User: The target is an EF-hand domain-containing protein from Rhodotorula, possibly just one domain of it.

Target sequence: MSDIDKTQVPETTEAAAPDAAPSVLLTEEGELSDKFYEILQTVFLKHAKFPESVADEQDPLKRAKAGSMGRTEMNAFAKATNGSDLPNDQWEELTTYLDVNDNTELTFKGFISLYSLQTENDEAETNKDLEHWGYDPKTLELVSRSTTEEKVEEKAE

Starting nanobody, numbered sequentially along the chain: EVQLVESGGGLVQPGGSLRLSCAASGGKRPVKLYGWFRQAPGKEREFVAAINWSAGRTAYADSVKGRFTISADNSKNTAYLQMNSLKPEDTAVYYCAKLFLFNANDWGQGTLVTVSS

Computed backbone of the complex, before any changes:
């Protein structure tokens, strides 16, 4: 009973965030901050697959807009970020509500929507993801000095 | 803390049309993802339609495709469900929802639609 999905527990931390203070992740209007958007673009580019038509594309946004994450890519992303594959029922929910291509694969627009909704619902979960990706969730700056993040930083060189 | 109020239900003949509205208030940010669900007497609540207005994405249950259209007016924080070619099997209480993924939804109180001769 108490071991129900953490995304359903609104009463601990992050619940009832102060009304007057915008987060660094979402504006008061609910849009992504520019810095958070750029982080999500970078993460999407690392995990998505891309059609041949953008093989030489140098503009990261144009490339991201052509990319997609099918079930395989999303499971790898979920395992890398959260430690486990995405359950089937959650995949069905994502593909029902979020933007997908003709192959029922999550688009960049869909990935952005996923994090917009997750962050409004449970900002602490997004902060954990940011830390896993190597960012300070309060400043959104890339952090070069943690045990796991040091390995990511060294590899990204 | 967001409050959702449905309106526009009523009695309509088969083949007729109704437009439902869902007004959201009390939230700090505009609703990003609206859903419409319905529950007929003795049945489980079922998905009807959803709109992700920021992504321009809509989804529909197969039973309503081509007959129902979901839309949103973000400036009014309101979603709509245009229901055309109504059938007796569309009779239900229709609920609006502010959707979050993975079982975290806010629900309205519902509006009754009766399709009957």
């Amino acid at each position: 009973m108490s071991d129900i999905d953490k995304t359903q527990v609104p009463e601990t931390t992050e619940a009832a965030a102060p009304d007057a203070a915008p987060s660094v992740l979402l504006t008061e209007e609910g849009e992504l901050s520019d810095k958070f958007y750029e982080i999500l673009q970078t993460v999407f580019l690392k995990h998505a697959k891309f059609p041949e038509s953008v093989a030489d594309e140098q503009d990261p946004l144009k490339r991201a807009k052509a990319g997609s994450m099918g079930r395989t890519e999303m499971n790898a992303f979920a395992k890398a970020t959260n430690g486990s594959d995405l359950p089937n029922d959650q995949w069905e929910e994502l593909t029902t509500y979020l933007d997908v291509n003709d192959n029922t694969e999550l688009t960049f627009k869909g990935f952005i929507s996923l994090y917009s909704l997750q962050t409004e619902n449970d900002e602490a979960e997004t902060n954990k993801d940011l830390e896993h990706w190597g960012y300070d969730p309060k400043t959104l700056e890339l952090v070069s000095r943690s045990t796991t993040e040091e390995k990511v930083e060294e590899k990204a060189e | 803390e967001v409050q959702l109020v449905e309106s526009g239900g009523g009695l309509v003949q088969p083949g007729g049309s109704l437009r439902l509205s869902c007004a959201a208030s009390g939230g700090k940010r505009p609703v990003k993802l609206y859903g419409w669900f319905r529950q007929a007497p003795g049945k489980e609540r079922e998905f009807v339609a959803a709109i992700n207005w920021s992504a321009g994405r809509t989804a529909y249950a197969d039973s309503v495709k081509g007959r129902f259209t979901i839309s949103a007016d973000n400036s009014k924080n309101t979603a709509y469900l245009q229901m055309n070619s109504l059938k007796p099997e569309d009779t239900a209480v229709y609920y609006c929802a502010k959707l979050f993924l993975f079982n975290a939804n806010d629900w309205g109180q519902g509006t009754l639609v009766t399709v009957s001769s």

Advisor: All structures and outcomes here come from computed predictions, not measurements.

User: After Ser54Gly and Ala59Asn, both in the binder's CDR2, how well does it bind?

Advisor: Probably about as well as before. Ser54 only grazes the target's Ser113, and glycine makes no consistent contact. Asn59 turns alanine's faint touch on the target's Thr96 into a hydrogen bond to its backbone. Elsewhere, binder Ala55 gains a backbone hydrogen bond to target Lys109, while binder Arg29 leaves target Glu29. Neither replacement is kept.

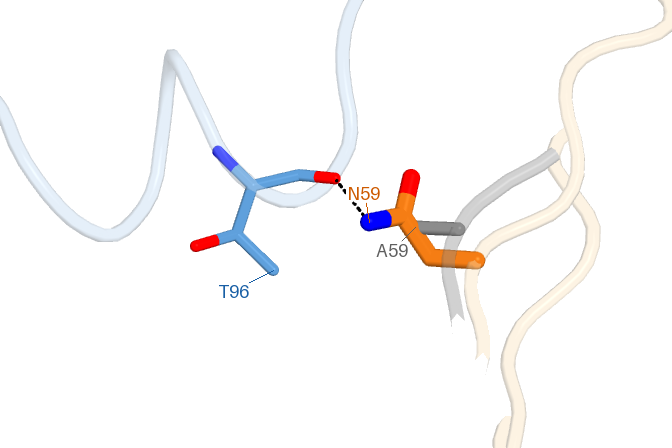
Ala59Asn beside target Thr96, with the old side chain in gray, the new one in orange and target residues in blue. The close-ups each come from a single predicted structure, whose polar contacts are dashed; only those that persist from model to model count as bonds in the text.

User: Should Arg29Tyr, in CDR1, be avoided?

Advisor: No, it boosts predicted binding. Arginine lies against the target's loop at Leu26, Glu28, Glu29 and Gly30, and hydrogen-bonds to the Thr27 backbone. Tyrosine gives up that bond but keeps the packing and also reaches the target's Glu120. Despite the acidic surroundings, a broad ring seems more useful here than a positive charge. This candidate becomes the parent sequence.

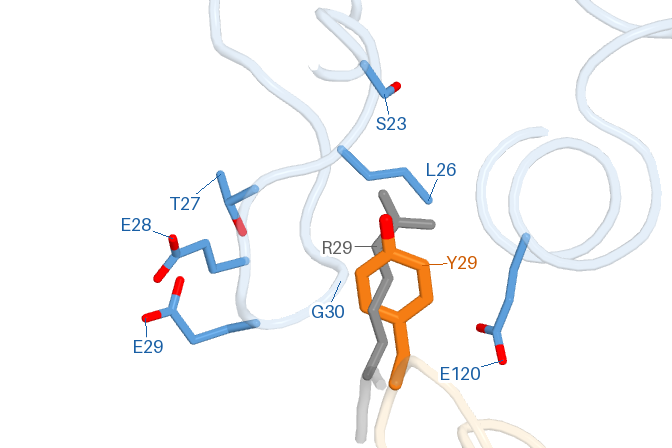
Arg29Tyr with target residues Leu26 through Gly30 and Glu120.

User: Sort Ala55Asn, in CDR2, into one of three bins: stronger binder, weaker binder, or no change.

Advisor: Much weaker binder, by prediction. Alanine rests on the target's Lys109 and bonds to it through the backbone. Asparagine trades both for a hydrogen bond to the target's Tyr97 backbone. Binder Lys98 also loses its salt bridge to target Glu120, though some packing appears elsewhere. A polar side chain may pull this loop away from Lys109. The parent sequence stays.

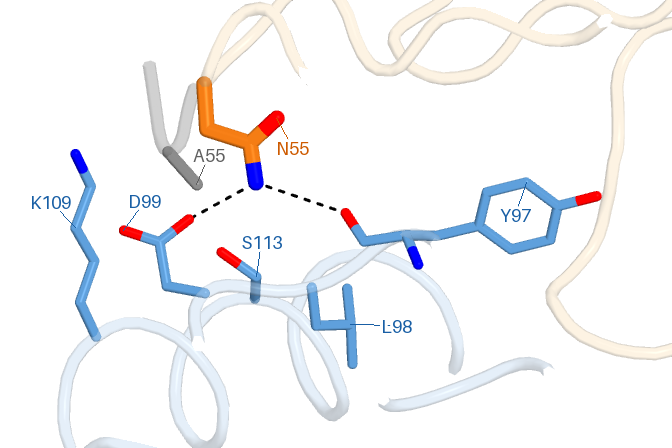
Ala55Asn with target Tyr97, Asp99 and Lys109.

User: Does Leu99Phe, in CDR3, make this a better or a worse binder?

Advisor: A far worse one, the prediction says. The binder's Leu99 sits against the target's Tyr97, and with phenylalanine no reliable binding arrangement emerges. Both side chains are hydrophobic, so the likely trouble is shape: a larger, rigid ring may not fit where branched leucine does. Leucine is retained.

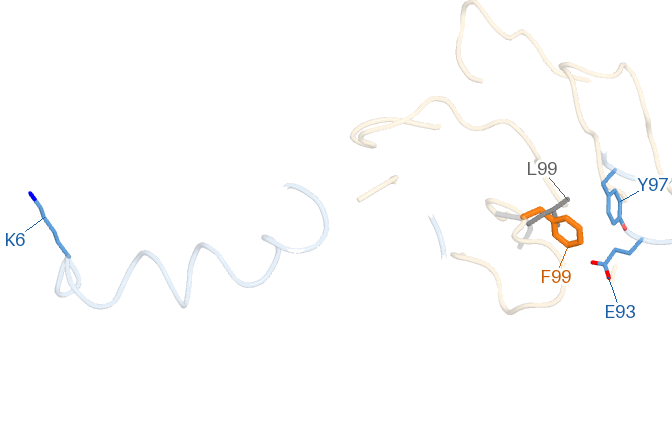
Leu99Phe near target Glu93 and Tyr97.

User: How well does the binder do after Phe102Gly, also in CDR3?

Advisor: Probably less well than before. Phenylalanine lies along a target helix, against Gln90, Glu93 and Leu94, and its backbone hydrogen-bonds to Glu93. Glycine loses all this and merely brushes the target's Tyr97. Binder Arg57 picks up contact with Tyr97, but that apparently cannot make up for the missing ring. The candidate is dropped.

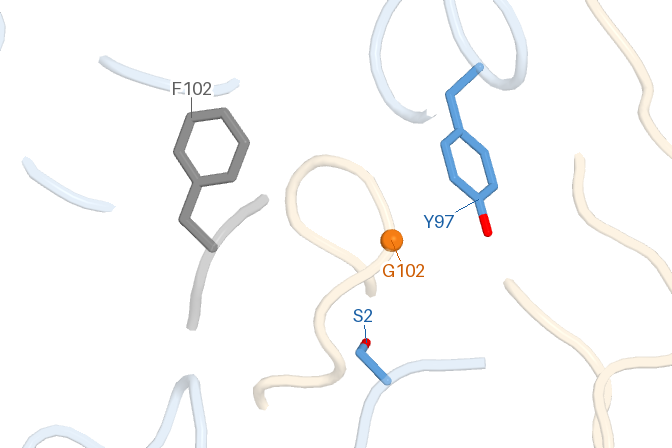
Phe102Gly near target Tyr97, with the old binder laid onto the new pose.

User: Is Phe100Leu, in the same loop, one to avoid?

Advisor: Not necessarily; it's predicted to be neutral. Leucine leans on the target's Asn121 just as phenylalanine does, which suggests that this contact doesn't require an aromatic ring. With no clear gain, the parent sequence keeps Phe100.

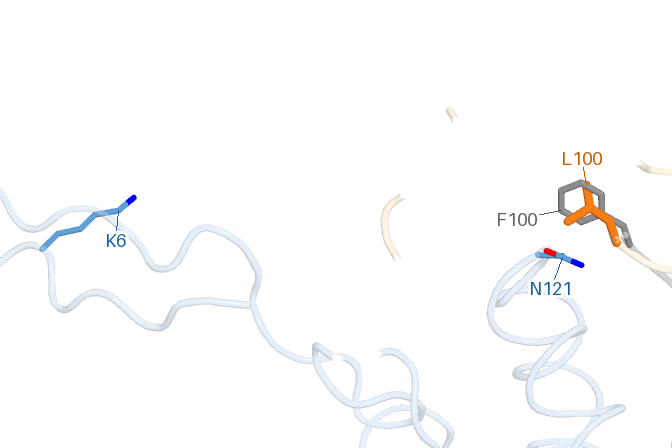
Phe100Leu with target Lys6 and Asn121.

User: Where does Lys32Val, in CDR1, belong: stronger, weaker or no change?

Advisor: Much weaker, in the model. Lysine hydrogen-bonds to the target's Gly30 backbone, lies against Leu117 and forms a salt bridge with Glu120, linking a target loop to a target helix. With valine, the binder has no dependable placement. A short, uncharged side chain presumably cannot supply the reach or the polar bonds, and Lys32 stays.

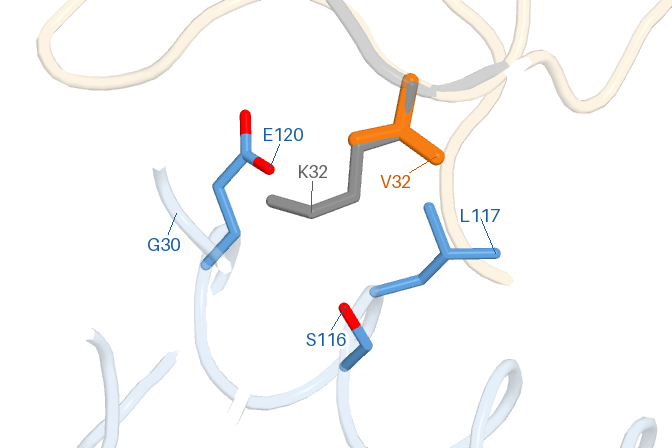
Lys32Val laid onto the earlier design's pose, with target Gly30, Leu117 and Glu120.

User: Do Tyr29Arg and Leu33Pro together, both in CDR1, give a better or a worse binder?

Advisor: A far worse binder is predicted, with no trustworthy pose. In the parent sequence, Tyr29 covers the target's Leu26 loop, and Leu33 nestles against the target's Tyr97 and Leu117. Restoring arginine makes this candidate the starting sequence plus Pro33, and the starting sequence does dock, so proline is the likely cause. It removes leucine's hydrophobic reach and constrains the backbone. Both replacements are discarded.

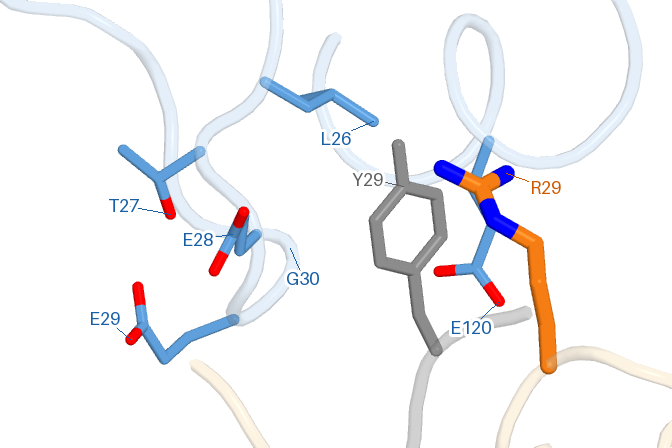
Tyr29Arg laid onto the earlier design's pose, with target Leu26 through Gly30 and Glu120.

User: After Ala59Tyr in CDR2 and Lys98Arg in CDR3, how well does it bind?

Advisor: Probably far less well; the complex can no longer be modelled with confidence. Ala59 only skims the target's Thr96, while Lys98 forms a salt bridge with the target's Glu120. Tyrosine might crowd the Thr96 region, or arginine's bulkier tip might fit poorly despite keeping the charge. Their effects can't be separated, and neither is carried forward.

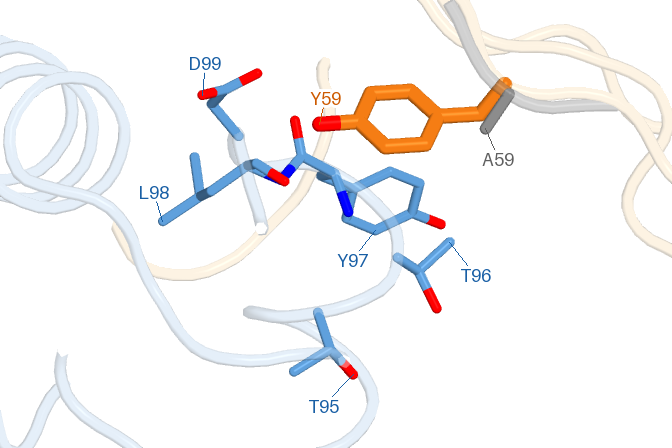
Ala59Tyr laid onto the earlier design's pose, with target Thr95 through Asp99.

User: Should Lys32Arg, in CDR1, be avoided?

Advisor: Yes, predicted binding drops. Arginine keeps lysine's contacts with the target: the Gly30 backbone bond, the Leu117 packing and the Glu120 salt bridge. Binder Phe100 even gains contact with Glu120, so the contacts don't explain the decline. Arginine does less harm than valine, consistent with length and charge mattering, but the parent sequence keeps lysine.

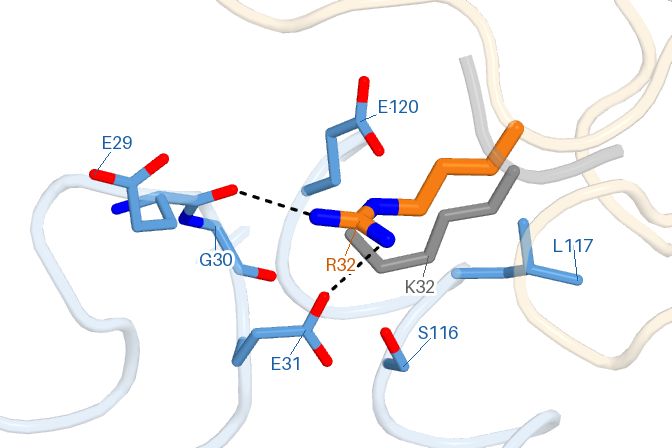
Lys32Arg with target Gly30, Leu117 and Glu120.

User: Which bin suits Asn52Lys, in CDR2: stronger, weaker or no change?

Advisor: Weaker, as modelled. Asparagine hydrogen-bonds to both the target's Ser113 and its Tyr97 backbone, whereas lysine keeps only Ser113. Binder Phe100 gains contact with target Glu120, but binder Arg57 loses its bond to the target's Thr96 backbone and its packing on Leu98. The longer side chain may unsettle CDR2 more widely, and it is not adopted.

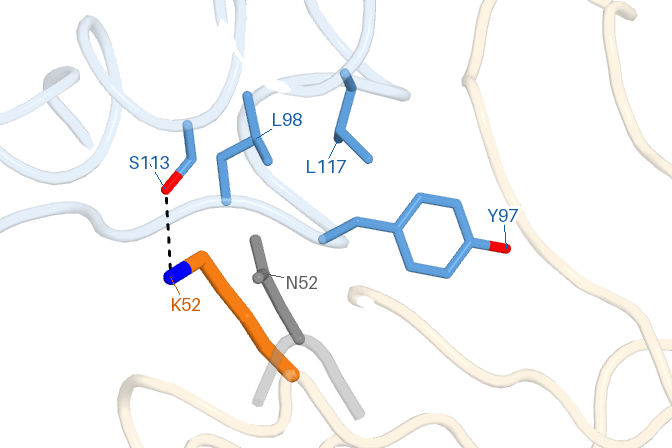
Asn52Lys with target Tyr97, Leu98 and Ser113.

User: Does Phe100Tyr, in CDR3, leave the binder better or worse?

Advisor: Better, according to the prediction. Tyrosine rests on the target's Asn121 as phenylalanine does, and binder Asn52 actually loses its bond to the target's Tyr97 backbone, so the contacts don't account for the gain. Since leucine is neutral here, the added hydroxyl may simply suit polar surroundings. This is the new parent sequence.

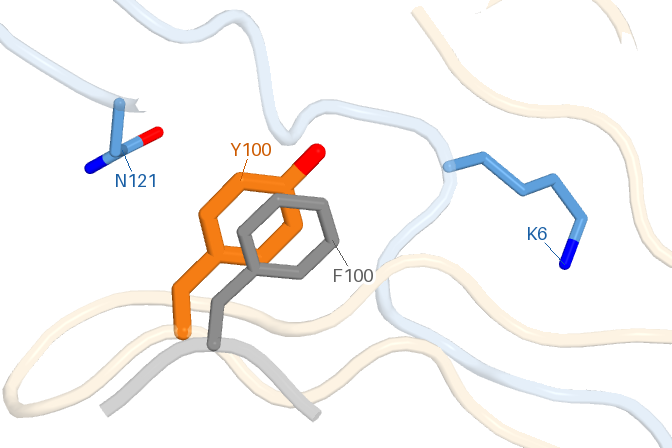
Phe100Tyr with target Lys6 and Asn121.

User: How does binding look after Ala59Leu in CDR2 and Leu101Phe in CDR3?

Advisor: Probably far worse than before. Leu59 presses on the target's Thr96 and Tyr97, where alanine hardly reaches Thr96. Phe101 keeps leucine's contacts with the target's Glu93, Tyr97, Leu98, Leu114 and Leu117, and adds Leu94. However, the binder shifts. Despite some gains elsewhere, its Tyr29, Ala50 and Phe102 lose contact with the target's Glu29, Tyr97 and Gln90, respectively. Extra bulk at either position may be displacing it, and the pair is rejected.

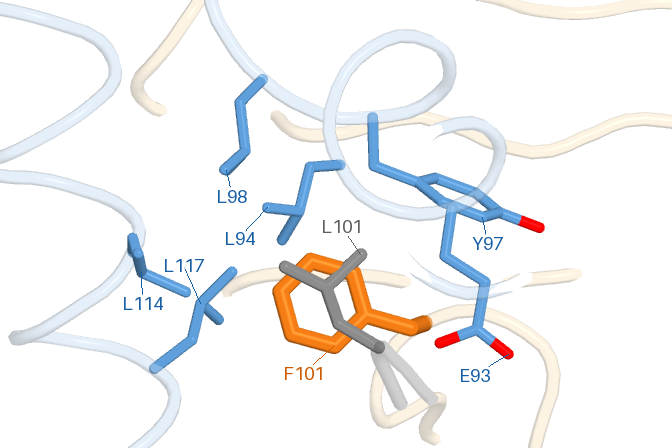
Leu101Phe with target Glu93, Leu94, Tyr97, Leu98, Leu114 and Leu117.

User: Should Tyr29Trp in CDR1, combined with Ala55Val in CDR2, be avoided?

Advisor: No, the pair raises predicted binding. Tryptophan keeps tyrosine's packing on the target's Leu26, Glu29, Gly30 and Glu120, and swaps packing on Glu28 for a hydrogen bond to its backbone, which the ring NH could donate. Ala55 only grazes the target's Lys109 and Ser113 in this parent sequence, whereas valine sits against Asp99 and Lys109 and bonds to Lys109 through its backbone. Binder Asn52 regains its bond to target Tyr97, and binder Lys32 adds packing on target Glu120. Either replacement could be responsible, and both enter the parent sequence.

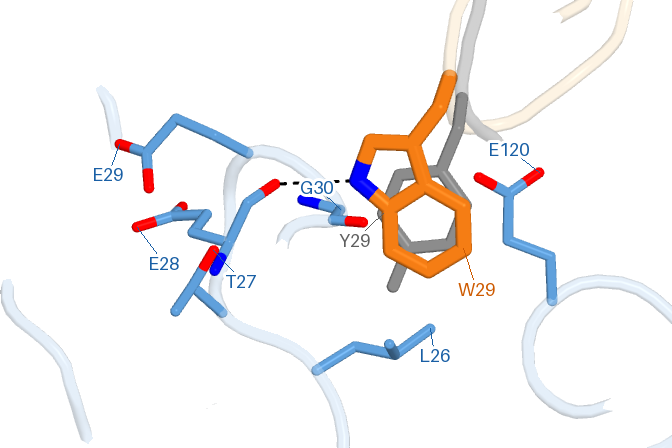
Tyr29Trp with target Leu26 through Gly30 and Glu120.

User: Sort Phe102Asp, in CDR3: stronger, weaker or no change?

Advisor: Much weaker in the prediction, which finds no convincing pose. Phenylalanine now contacts the target's Leu114 as well as Gln90, Glu93 and Leu94. Aspartate removes the ring and would put a negative charge near those leucines and the acidic Glu93. That may be why it is more disruptive than glycine is in an earlier parent sequence. Phe102 stays.

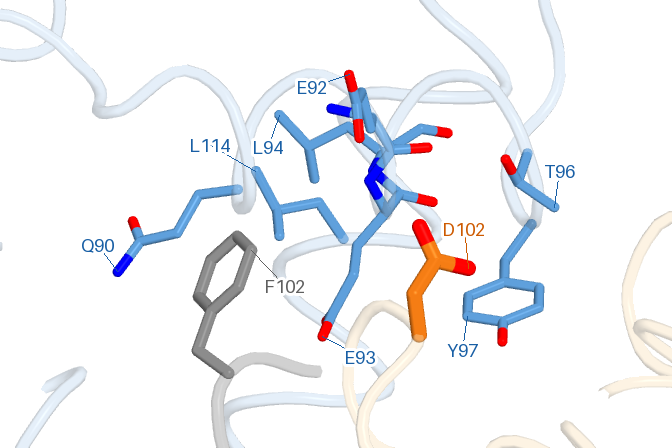
Phe102Asp laid onto the earlier design's pose, with target Gln90, Glu93, Leu94 and Leu114.

User: Which design is best overall?

Advisor: The one carrying Arg29Trp, Ala55Val and Phe100Tyr. It is predicted to bind far better than the start, with a confidently modelled interface.

Final sequence: EVQLVESGGGLVQPGGSLRLSCAASGGKWPVKLYGWFRQAPGKEREFVAAINWSVGRTAYADSVKGRFTISADNSKNTAYLQMNSLKPEDTAVYYCAKLYLFNANDWGQGTLVTVSS

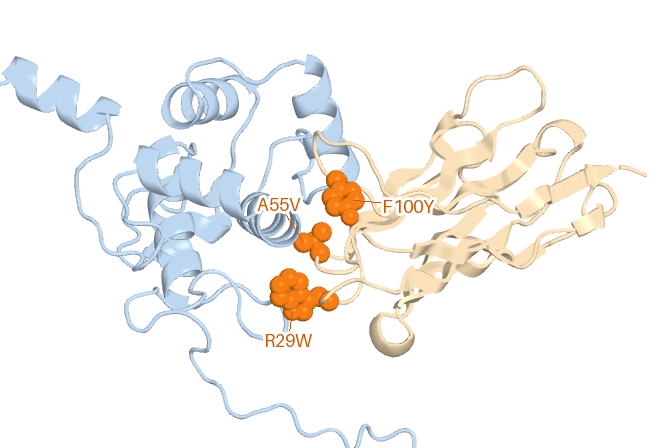
The whole final complex, with the target in pale blue, the binder in pale orange and the side chains that differ from the start as orange spheres.

User: What does this target want from a binder?

Advisor: The predictions favor close-fitting hydrophobic side chains around the target's Tyr97 and nearby leucines, supplied by the binder's Leu33, Ala50, Leu99 and Leu101, with Phe102 against the Gln90 to Leu94 helix. On the binder's CDR1, they favor an aromatic residue at 29 over the target's Leu26 loop, and lysine at 32 paired with target Glu120. On CDR2, Asn52 and Arg57 supply hydrogen bonds to the target's Ser113 and its backbone from Thr95 to Leu98, while a small nonpolar residue at 55 meets target Lys109. Tyrosine is preferred at binder position 100, beside target Asn121.

On the binder, the predictions argue against replacing Lys32 or Phe102 with the residues tried, and against proline at 33, lysine at 52, asparagine at 55 or phenylalanine at 99. Bulky hydrophobic residues at 59, arginine at 98 and phenylalanine at 101 are suspect too, though each appears only in a paired change.